Recognition of a UPF0301 protein by a nanobody

The site considered here, on the UPF0301 protein CMH56_10225 from Myxococcia, is chemically mixed. Nonpolar side chains on its strands and loops lie among glycines, prolines and several glutamates. A binder must displace water from the nonpolar parts while leaving the polar groups with partners or access to solvent. All structures and outcomes described here come from computation, not experiment.

Target sequence: MDADLKQNTPQPGFLIAPPSLQDPNFKEAVVIICVQESEGAMGFVLNRPSGLQLHAILKDLEINPKVKDREVLAGGPVSNYAGFVLYEHPPDEPLAPGLFVSETVSITPSLEVLERAALDQMPGRFELLLGYAGWGPGQLENEMKKGGWLHCEYEPELLFDVPVDKRWEEIFSRMGFSPLAFMNVPGGAQA

Starting nanobody: QVQLQESGGGLVQPGGSLRLSCAASGSINSHDWVGWYRQAPGKQREPVAISLSETFKYYAEPVKGRFTISRDNAQNKVYLQMNSLKPEDTAVYYCWLIDLEKQPYSWGQGTQVTVSS

Predicted structure:
Amino acid sequence: MDADLKQNTPQPGFLIAPPSLQDPNFKEAVVIICVQESEGAMGFVLNRPSGLQLHAILKDLEINPKVKDREVLAGGPVSNYAGFVLYEHPPDEPLAPGLFVSETVSITPSLEVLERAALDQMPGRFELLLGYAGWGPGQLENEMKKGGWLHCEYEPELLFDVPVDKRWEEIFSRMGFSPLAFMNVPGGAQA
Amino acid sequence: QVQLQESGGGLVQPGGSLRLSCAASGSINSHDWVGWYRQAPGKQREPVAISLSETFKYYAEPVKGRFTISRDNAQNKVYLQMNSLKPEDTAVYYCWLIDLEKQPYSWGQGTQVTVSS
Repeated sequence: MDADLKQNTPQPGFLIAPPSLQDPNFKEAVVIICVQESEGAMGFVLNRPSGLQLHAILKDLEINPKVKDREVLAGGPVSNYAGFVLYEHPPDEPLAPGLFVSETVSITPSLEVLERAALDQMPGRFELLLGYAGWGPGQLENEMKKGGWLHCEYEPELLFDVPVDKRWEEIFSRMGFSPLAFMNVPGGAQA
Repeated sequence: QVQLQESGGGLVQPGGSLRLSCAASGSINSHDWVGWYRQAPGKQREPVAISLSETFKYYAEPVKGRFTISRDNAQNKVYLQMNSLKPEDTAVYYCWLIDLEKQPYSWGQGTQVTVSS
């Protein structure tokens, strides 16, 4: 069988901080992982407001917006001065080079795509993220051992159909994990 | 506007190797995203390899372990080393660059790779 784009949707997924995670830096974090290889992992935090409004950013770019204002998300500390558009598109028809999240959702740093989004010319919904998160070799795996990250297959409705401040709750509840199962793995190896 | 020009394509036997090169007319910065796409006859374009920075690299499953993307920012070049080539790798290969300093997306004109006996 050939290995076209439709057959080989990337294997990224959500990393979800479980309720037992005690590190305040990761409390209730939702991360979409876009790259996970032996050299490290890369992803975007989806539920952290940046404190910046979309319209303020567009004003600095001299773009008159045709879309409702919204808060821009902090995707992570790496290249946090750069914008990344997370957006819906027709199957296998992304608007610019970038990373597939699924056949219909991609991430791109393209300014042309941001301008298109600002002018209400996107084929679907979008979010603007500032920066991304990176993990070195073995780092993510070690963090999972210490506090346990939960991994969940990507589902597009969990991105755009859920408000930013509800994403952790919704994804966690849809994963079907028992609260007792989490209490049985409270980081007992950390002692 | 950065211009991109690919080279290094050609005809090669199965199991052989080729190295594609992409020359940029401007600077390639350490945080820029660069990559390669390919398009086989009658198929949709597909990503092959992406260098998201000097640190992170992505490879499509069909080429993982056989292809290596690299870059030489001092010479403004991107490379794709293709080993263990198969007839299925026959395609036009396109280089691309996204400049995170808000420049337009750049796309090369492509170079043909043909793998046949």

Residues are numbered sequentially along each chain, without an antibody numbering scheme. Substitutions are always in the binder, and each variant is built on and compared with the reference, the best design so far, initially the starting nanobody.

The W33V+P104N variant is predicted to be a worse binder than the reference. In CDR1, W33 lies against target M42, F84, L99 and P109, whereas P104 in CDR3 has no lasting contact. The variant cannot be placed on the target with confidence. Losing the large indole ring is the likelier cause, although this pair does not separate the two changes.

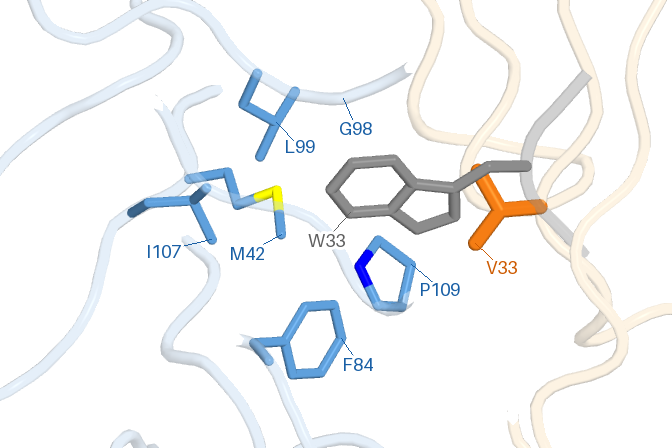
W33V near target M42, F84, L99 and P109, with the old side chain gray, the new one orange and target residues blue. Each close-up shows one of several predicted models, with close polar atoms joined by dashes; the text goes by what most predictions agree on, which may be fewer bonds.

Taken together, H31Q+W33S+K57L appears to disfavor predicted binding. Binder H31 only grazes target S79 and Y81, and K57 in CDR2 only grazes target V35 and E37. No reliable pose emerges. Small, polar serine would leave the nonpolar surface beneath W33 uncovered, though the other substitutions may contribute.

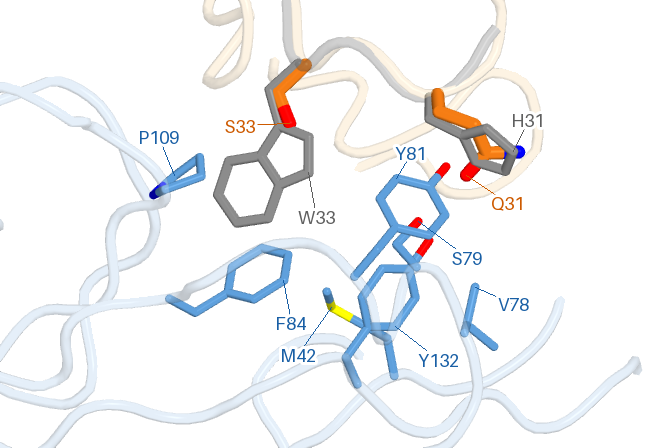
W33S and H31Q laid onto the earlier pose, near target M42, S79, Y81 and F84.

What S53D+Y58L does to predicted binding is essentially nothing. In CDR2, D53 turns a glancing contact with target Y132 into a hydrogen bond, and L58 meets target V35 and E37, where tyrosine had no consistent contact. Binder Q103 also settles against target G83. These added contacts bring no net gain, and the reference stays.

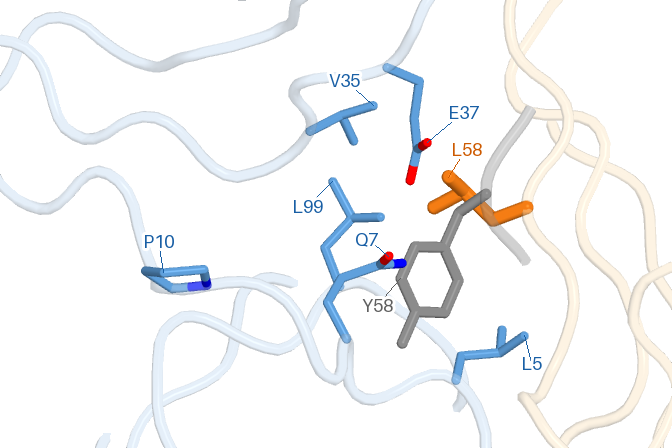
Y58L near target V35, E37 and L99.

With W33Y+Y58F, the modelled association with the target seems to deteriorate, and the binder's placement becomes uncertain. Y58 has no stable contact to lose, so suspicion falls on position 33. Tyrosine is aromatic, but its smaller ring and hydroxyl may fit the nonpolar patch less well than indole does.

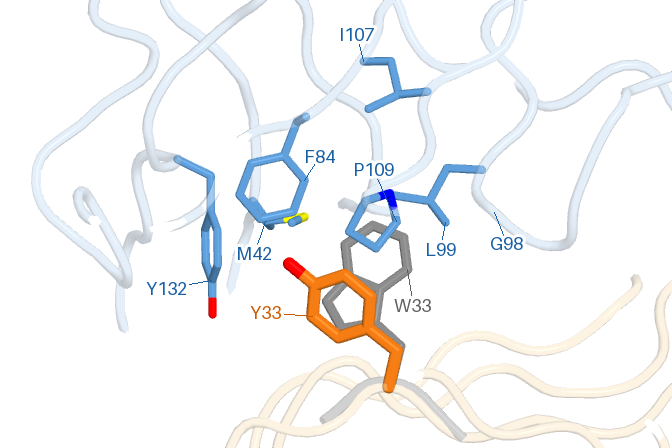
W33Y laid onto the earlier pose, near target M42, F84, L99 and P109.

W33V alone is expected to weaken the complex. Again no dependable pose is found, and here the loss belongs to position 33. Valine is hydrophobic but presumably too short to span target M42, F84, L99 and P109 as tryptophan does.

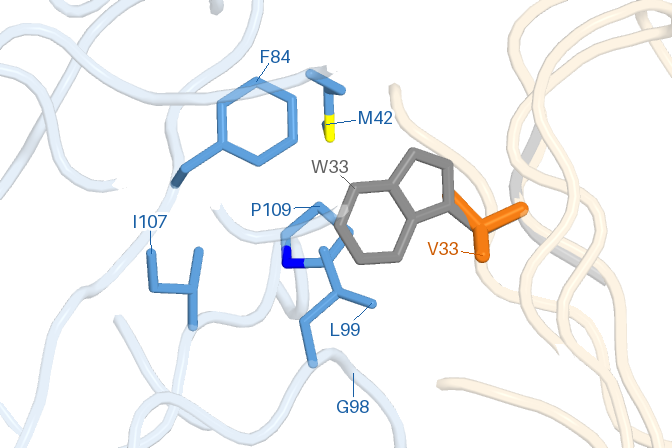
W33V laid onto the earlier pose, near target M42, F84, L99 and P109.

The L52K+P104N variant is computed to bind less well than the reference. L52 in CDR2 rests on target M42 and L99, while binder P104 has no regular partner. The variant has no trustworthy pose. A charged lysine would be costly to bury between those nonpolar side chains, but an effect of P104N cannot be excluded.

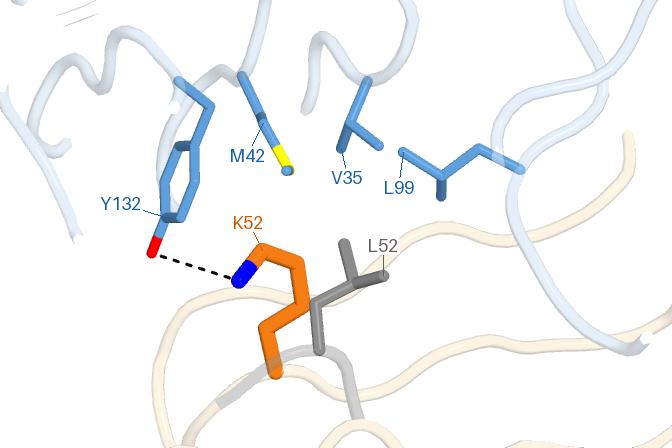
L52K near target V35, M42 and L99.

On its own, F56I appears to favor predicted binding strongly. The CDR2 phenylalanine lies over target G40, A41 and M42; isoleucine keeps G40 and A41 and exchanges M42 for V35. Binder L52 now also reaches target V35, binder K57 forms a salt bridge with target E39, and binder Y105 hydrogen bonds to target E112. The compact, branched side chain may let the binder seat more closely in this setting. This variant becomes the reference.

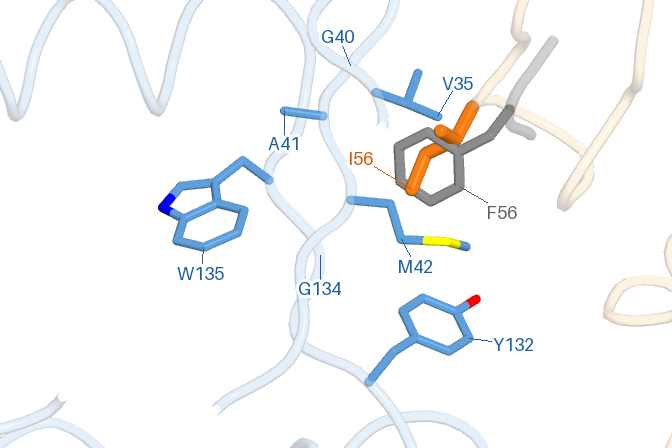
F56I near target V35, G40, A41 and M42.

The predicted effect of I56G is to reduce binding sharply. Glycine offers no side chain to target V35, G40 and A41, and no confident placement remains. The position seems to need nonpolar bulk, and glycine may also loosen the loop.

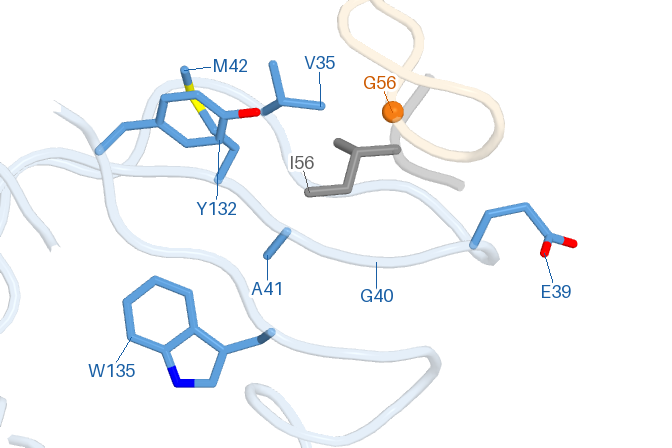
I56G near target V35, G40, A41 and M42.

With W33R+S53T+Y105L, the computed association seems to deteriorate greatly. Arginine brings charge to the nonpolar patch under binder W33, threonine replaces a serine that hardly reaches target Y132, and leucine removes a CDR3 tyrosine that contacts target P97, S110 and E112. The pose is unresolved and the effects cannot be separated, though W33R agrees with the earlier losses at that position.

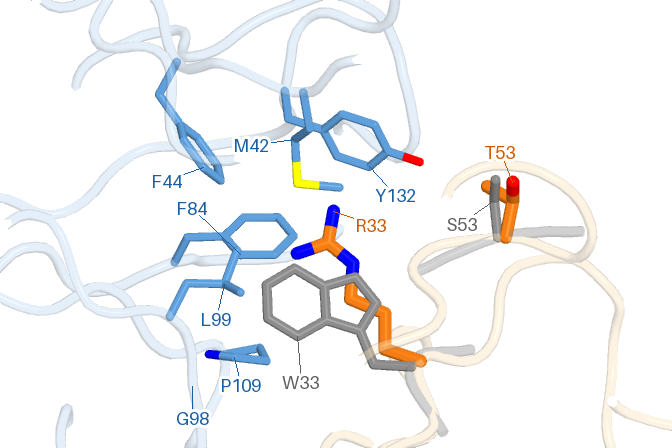
W33R and S53T laid onto the earlier pose, near target M42, F84, P109 and Y132.

L52G is expected to weaken the complex severely. The leucine now covers target V35, M42 and L99, and without it the binder finds no reliable pose. A gap over these residues, a more flexible CDR2, or both could account for this.

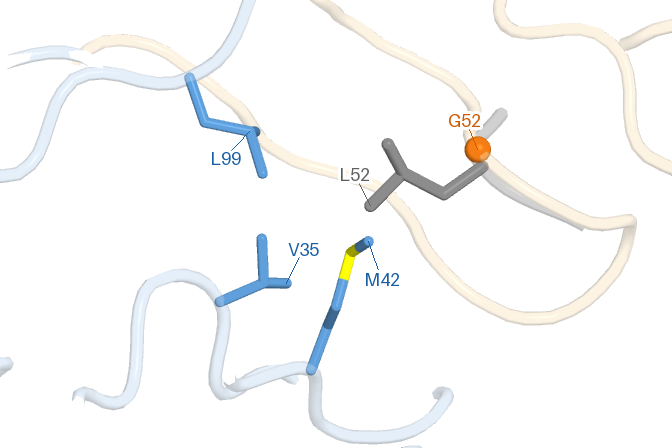
L52G near target V35, M42 and L99.

The H31D+Q103G variant is predicted to be a far better binder than the reference. In CDR1, aspartate hydrogen bonds to target Y81, which histidine merely brushed. In CDR3, glutamine made only marginal contacts, whereas glycine forms a backbone-to-backbone hydrogen bond with target L111, perhaps because the main chain can approach more closely. Binder Y105 loses a hydrogen bond to target E112, though its backbone bonds to that residue. Neither substitution can be credited separately, and both pass into the new reference.

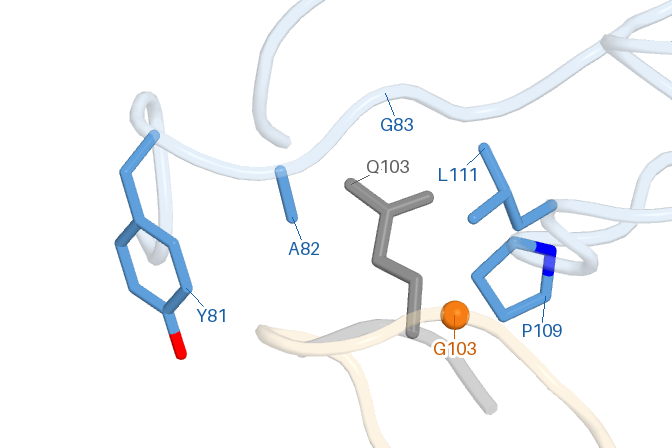
Q103G near target Y81, A82, G83, P109 and L111.

As a pair, D31V+Y105K appears to disfavor predicted binding strongly. Valine cannot keep the hydrogen bond to target Y81. Lysine forms a salt bridge with target E112 but gives up the tyrosine's backbone bond to it and its packing on target A96 and P97. Binder G103 loses its bond to target L111, and binder W33 and I98 lose some packing. The salt bridge and a new bond from binder Y37 to the target G98 backbone apparently do not compensate.

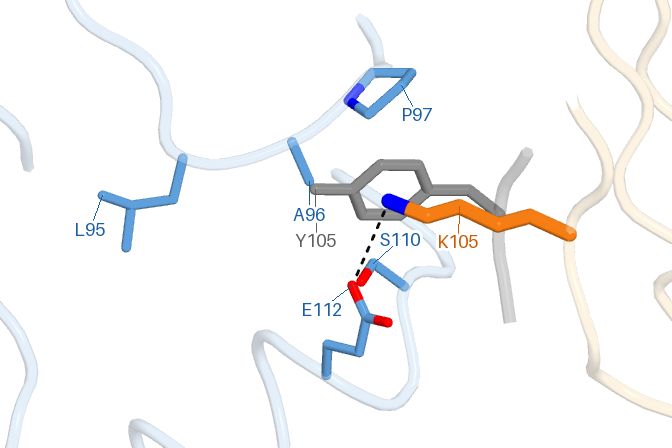
Y105K near target A96, P97, S110 and E112.

What L52P+P104T+Y105E does to predicted binding is improve it. Proline at 52 keeps target M42 but lets go of V35 and L99, and T104 has no lasting contact where proline grazed target E112. E105 leaves target A96 and P97 to pack against and hydrogen bond with target S110, despite the like charge of E112 nearby. The contacts do not readily explain the gain; moving a proline from CDR3 to CDR2 may change the loops' preferred shapes. All three substitutions enter the reference.

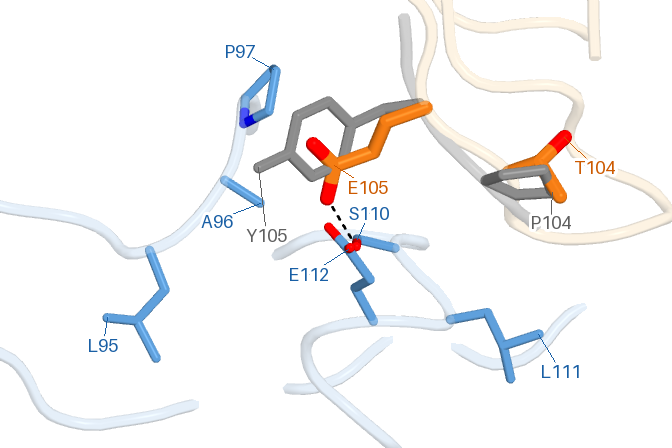
Y105E and P104T near target P97, S110, L111 and E112.

With Y58L+G103I, the modelled association seems to deteriorate markedly. L58 keeps the contacts that Y58 now makes with target V35 and L99, and adds E37. I103 packs against target L111 but loses the backbone hydrogen bond. The pose shifts, separating binder Q44, P47 and I50 from target E93, F100 and L99, respectively. Since Y58L was tolerated in an earlier pair, bulk at 103 is the likelier cause.

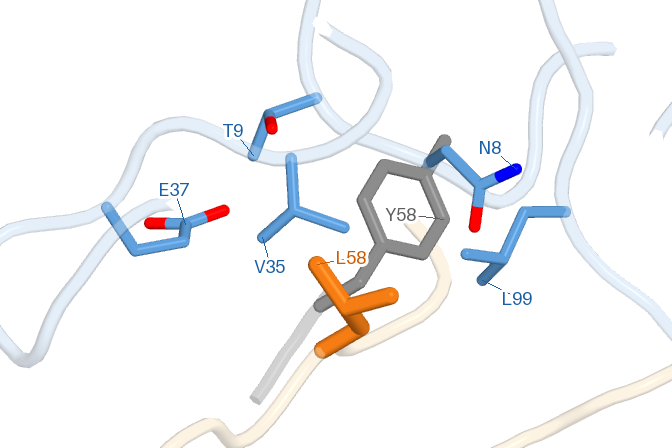
Y58L near target V35, E37 and L99.

W33F+K102I+G103L is expected to weaken the complex. F33 retains target M42, F84 and P109 but misses G98 and L99, and I102 loses the lysine's faint contact with target L111. L103, like isoleucine, trades the backbone bond to L111 for side-chain packing. Binder Y37 and L100 gain contacts, while binder Q44, P47 and I98 lose some. Either the smaller ring at 33 or the bulk at 103 could be responsible.

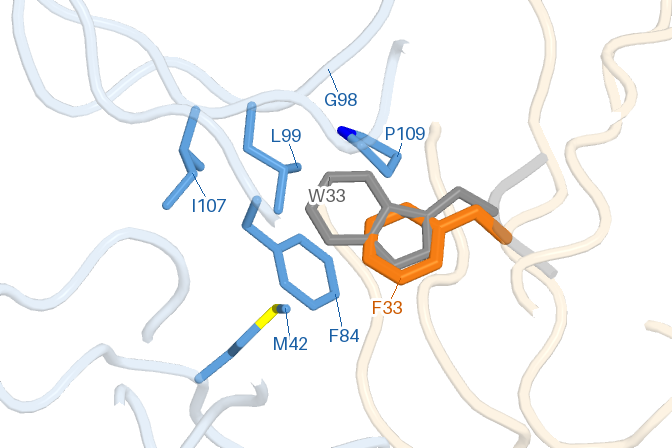
W33F near target M42, F84, G98, L99 and P109.

The I56F+K57T+Y58L variant is predicted to be about as good a binder as the reference, which is retained. F56 adds target G40 and A41 to the isoleucine's current partners, V35 and M42. T57 hydrogen bonds to target E39, which lysine by now scarcely reaches, and L58 moves from target V35 and L99 to E37. Binder I50 gains target G98, but binder K64 loses its salt bridge with target E37. Isoleucine's earlier advantage may therefore depend on its neighbors, or be offset here by the new bonds.

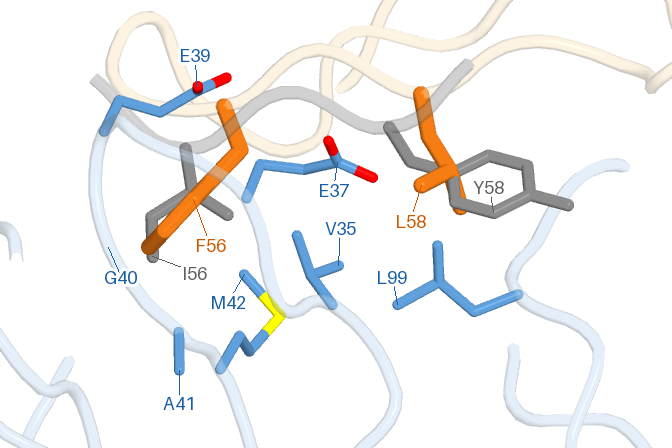
I56F and Y58L near target V35, E37, G40, A41 and M42.

Taken as a set, W33V+P52F+W96A appears to disfavor predicted binding heavily. V33 keeps only a glancing contact with target P109, and A96 in CDR3 hardly reaches target P97, on which tryptophan packed. F52 contacts target L99 as well as M42, but binder I50 loses L99. The added ring probably cannot make up for two missing indoles.

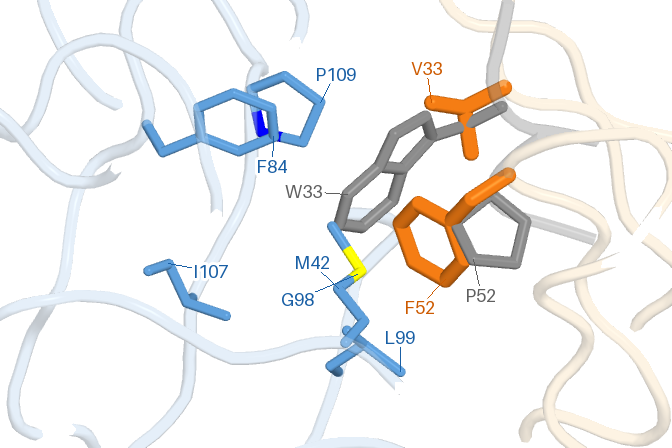
W33V and P52F near target M42, F84, L99 and P109.

The computed effect of P52D+L100R is to reduce binding greatly. Binder P52 rests on target M42, and L100 in CDR3 on target A82, F84 and P109. Both substitutions put charge against nonpolar surface, a plausible reason why no credible pose is found, though their shares are unknown.

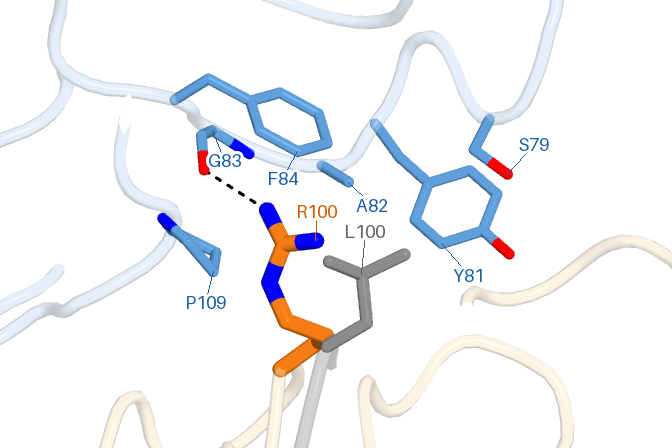
L100R near target Y81, A82, F84 and P109.

The best design overall carries H31D+L52P+F56I+Q103G+P104T+Y105E. It is predicted to bind far better than the starting nanobody, and its interface is modelled with confidence.

Final nanobody: QVQLQESGGGLVQPGGSLRLSCAASGSINSDDWVGWYRQAPGKQREPVAISPSETIKYYAEPVKGRFTISRDNAQNKVYLQMNSLKPEDTAVYYCWLIDLEKGTESWGQGTQVTVSS

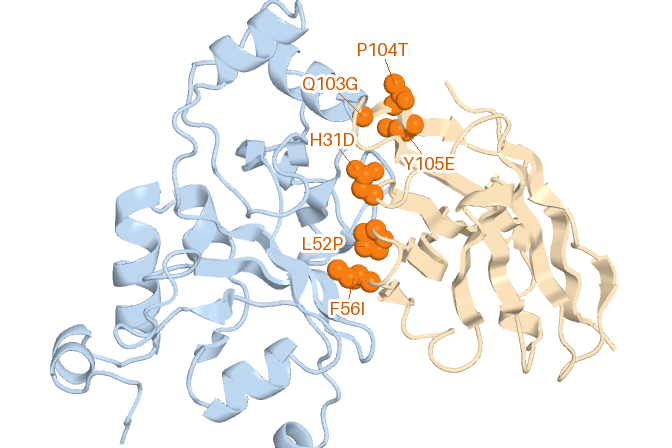
The final complex, with the target pale blue, the binder pale orange and side chains that differ from the start as orange spheres.

The predictions favor a binder that covers the target's nonpolar surface broadly. Tryptophan at binder position 33 spans target M42, F84, G98, L99 and P109, and every variant replacing it fares worse. Positions 52 and 56 suit nonpolar side chains near target M42 and V35: proline or leucine at 52, and isoleucine at 56, or phenylalanine with suitable neighbors. Binder L100 covers target A82, F84 and P109, while binder Y37, W96, I98 and W107 surround target P97, although none of these was varied alone.

At the margins, the favored arrangement has binder D31 bonding to target Y81, G103 to the backbone of target L111, and E105 to target S110, each introduced in combination with other changes. The predictions advise against shrinking W33, putting glycine at 52 or 56, placing charge at 33, 52 or 100, and adding branched bulk at 103. They also suggest that a new salt bridge is no assurance of gain when packing and backbone hydrogen bonds are lost with it.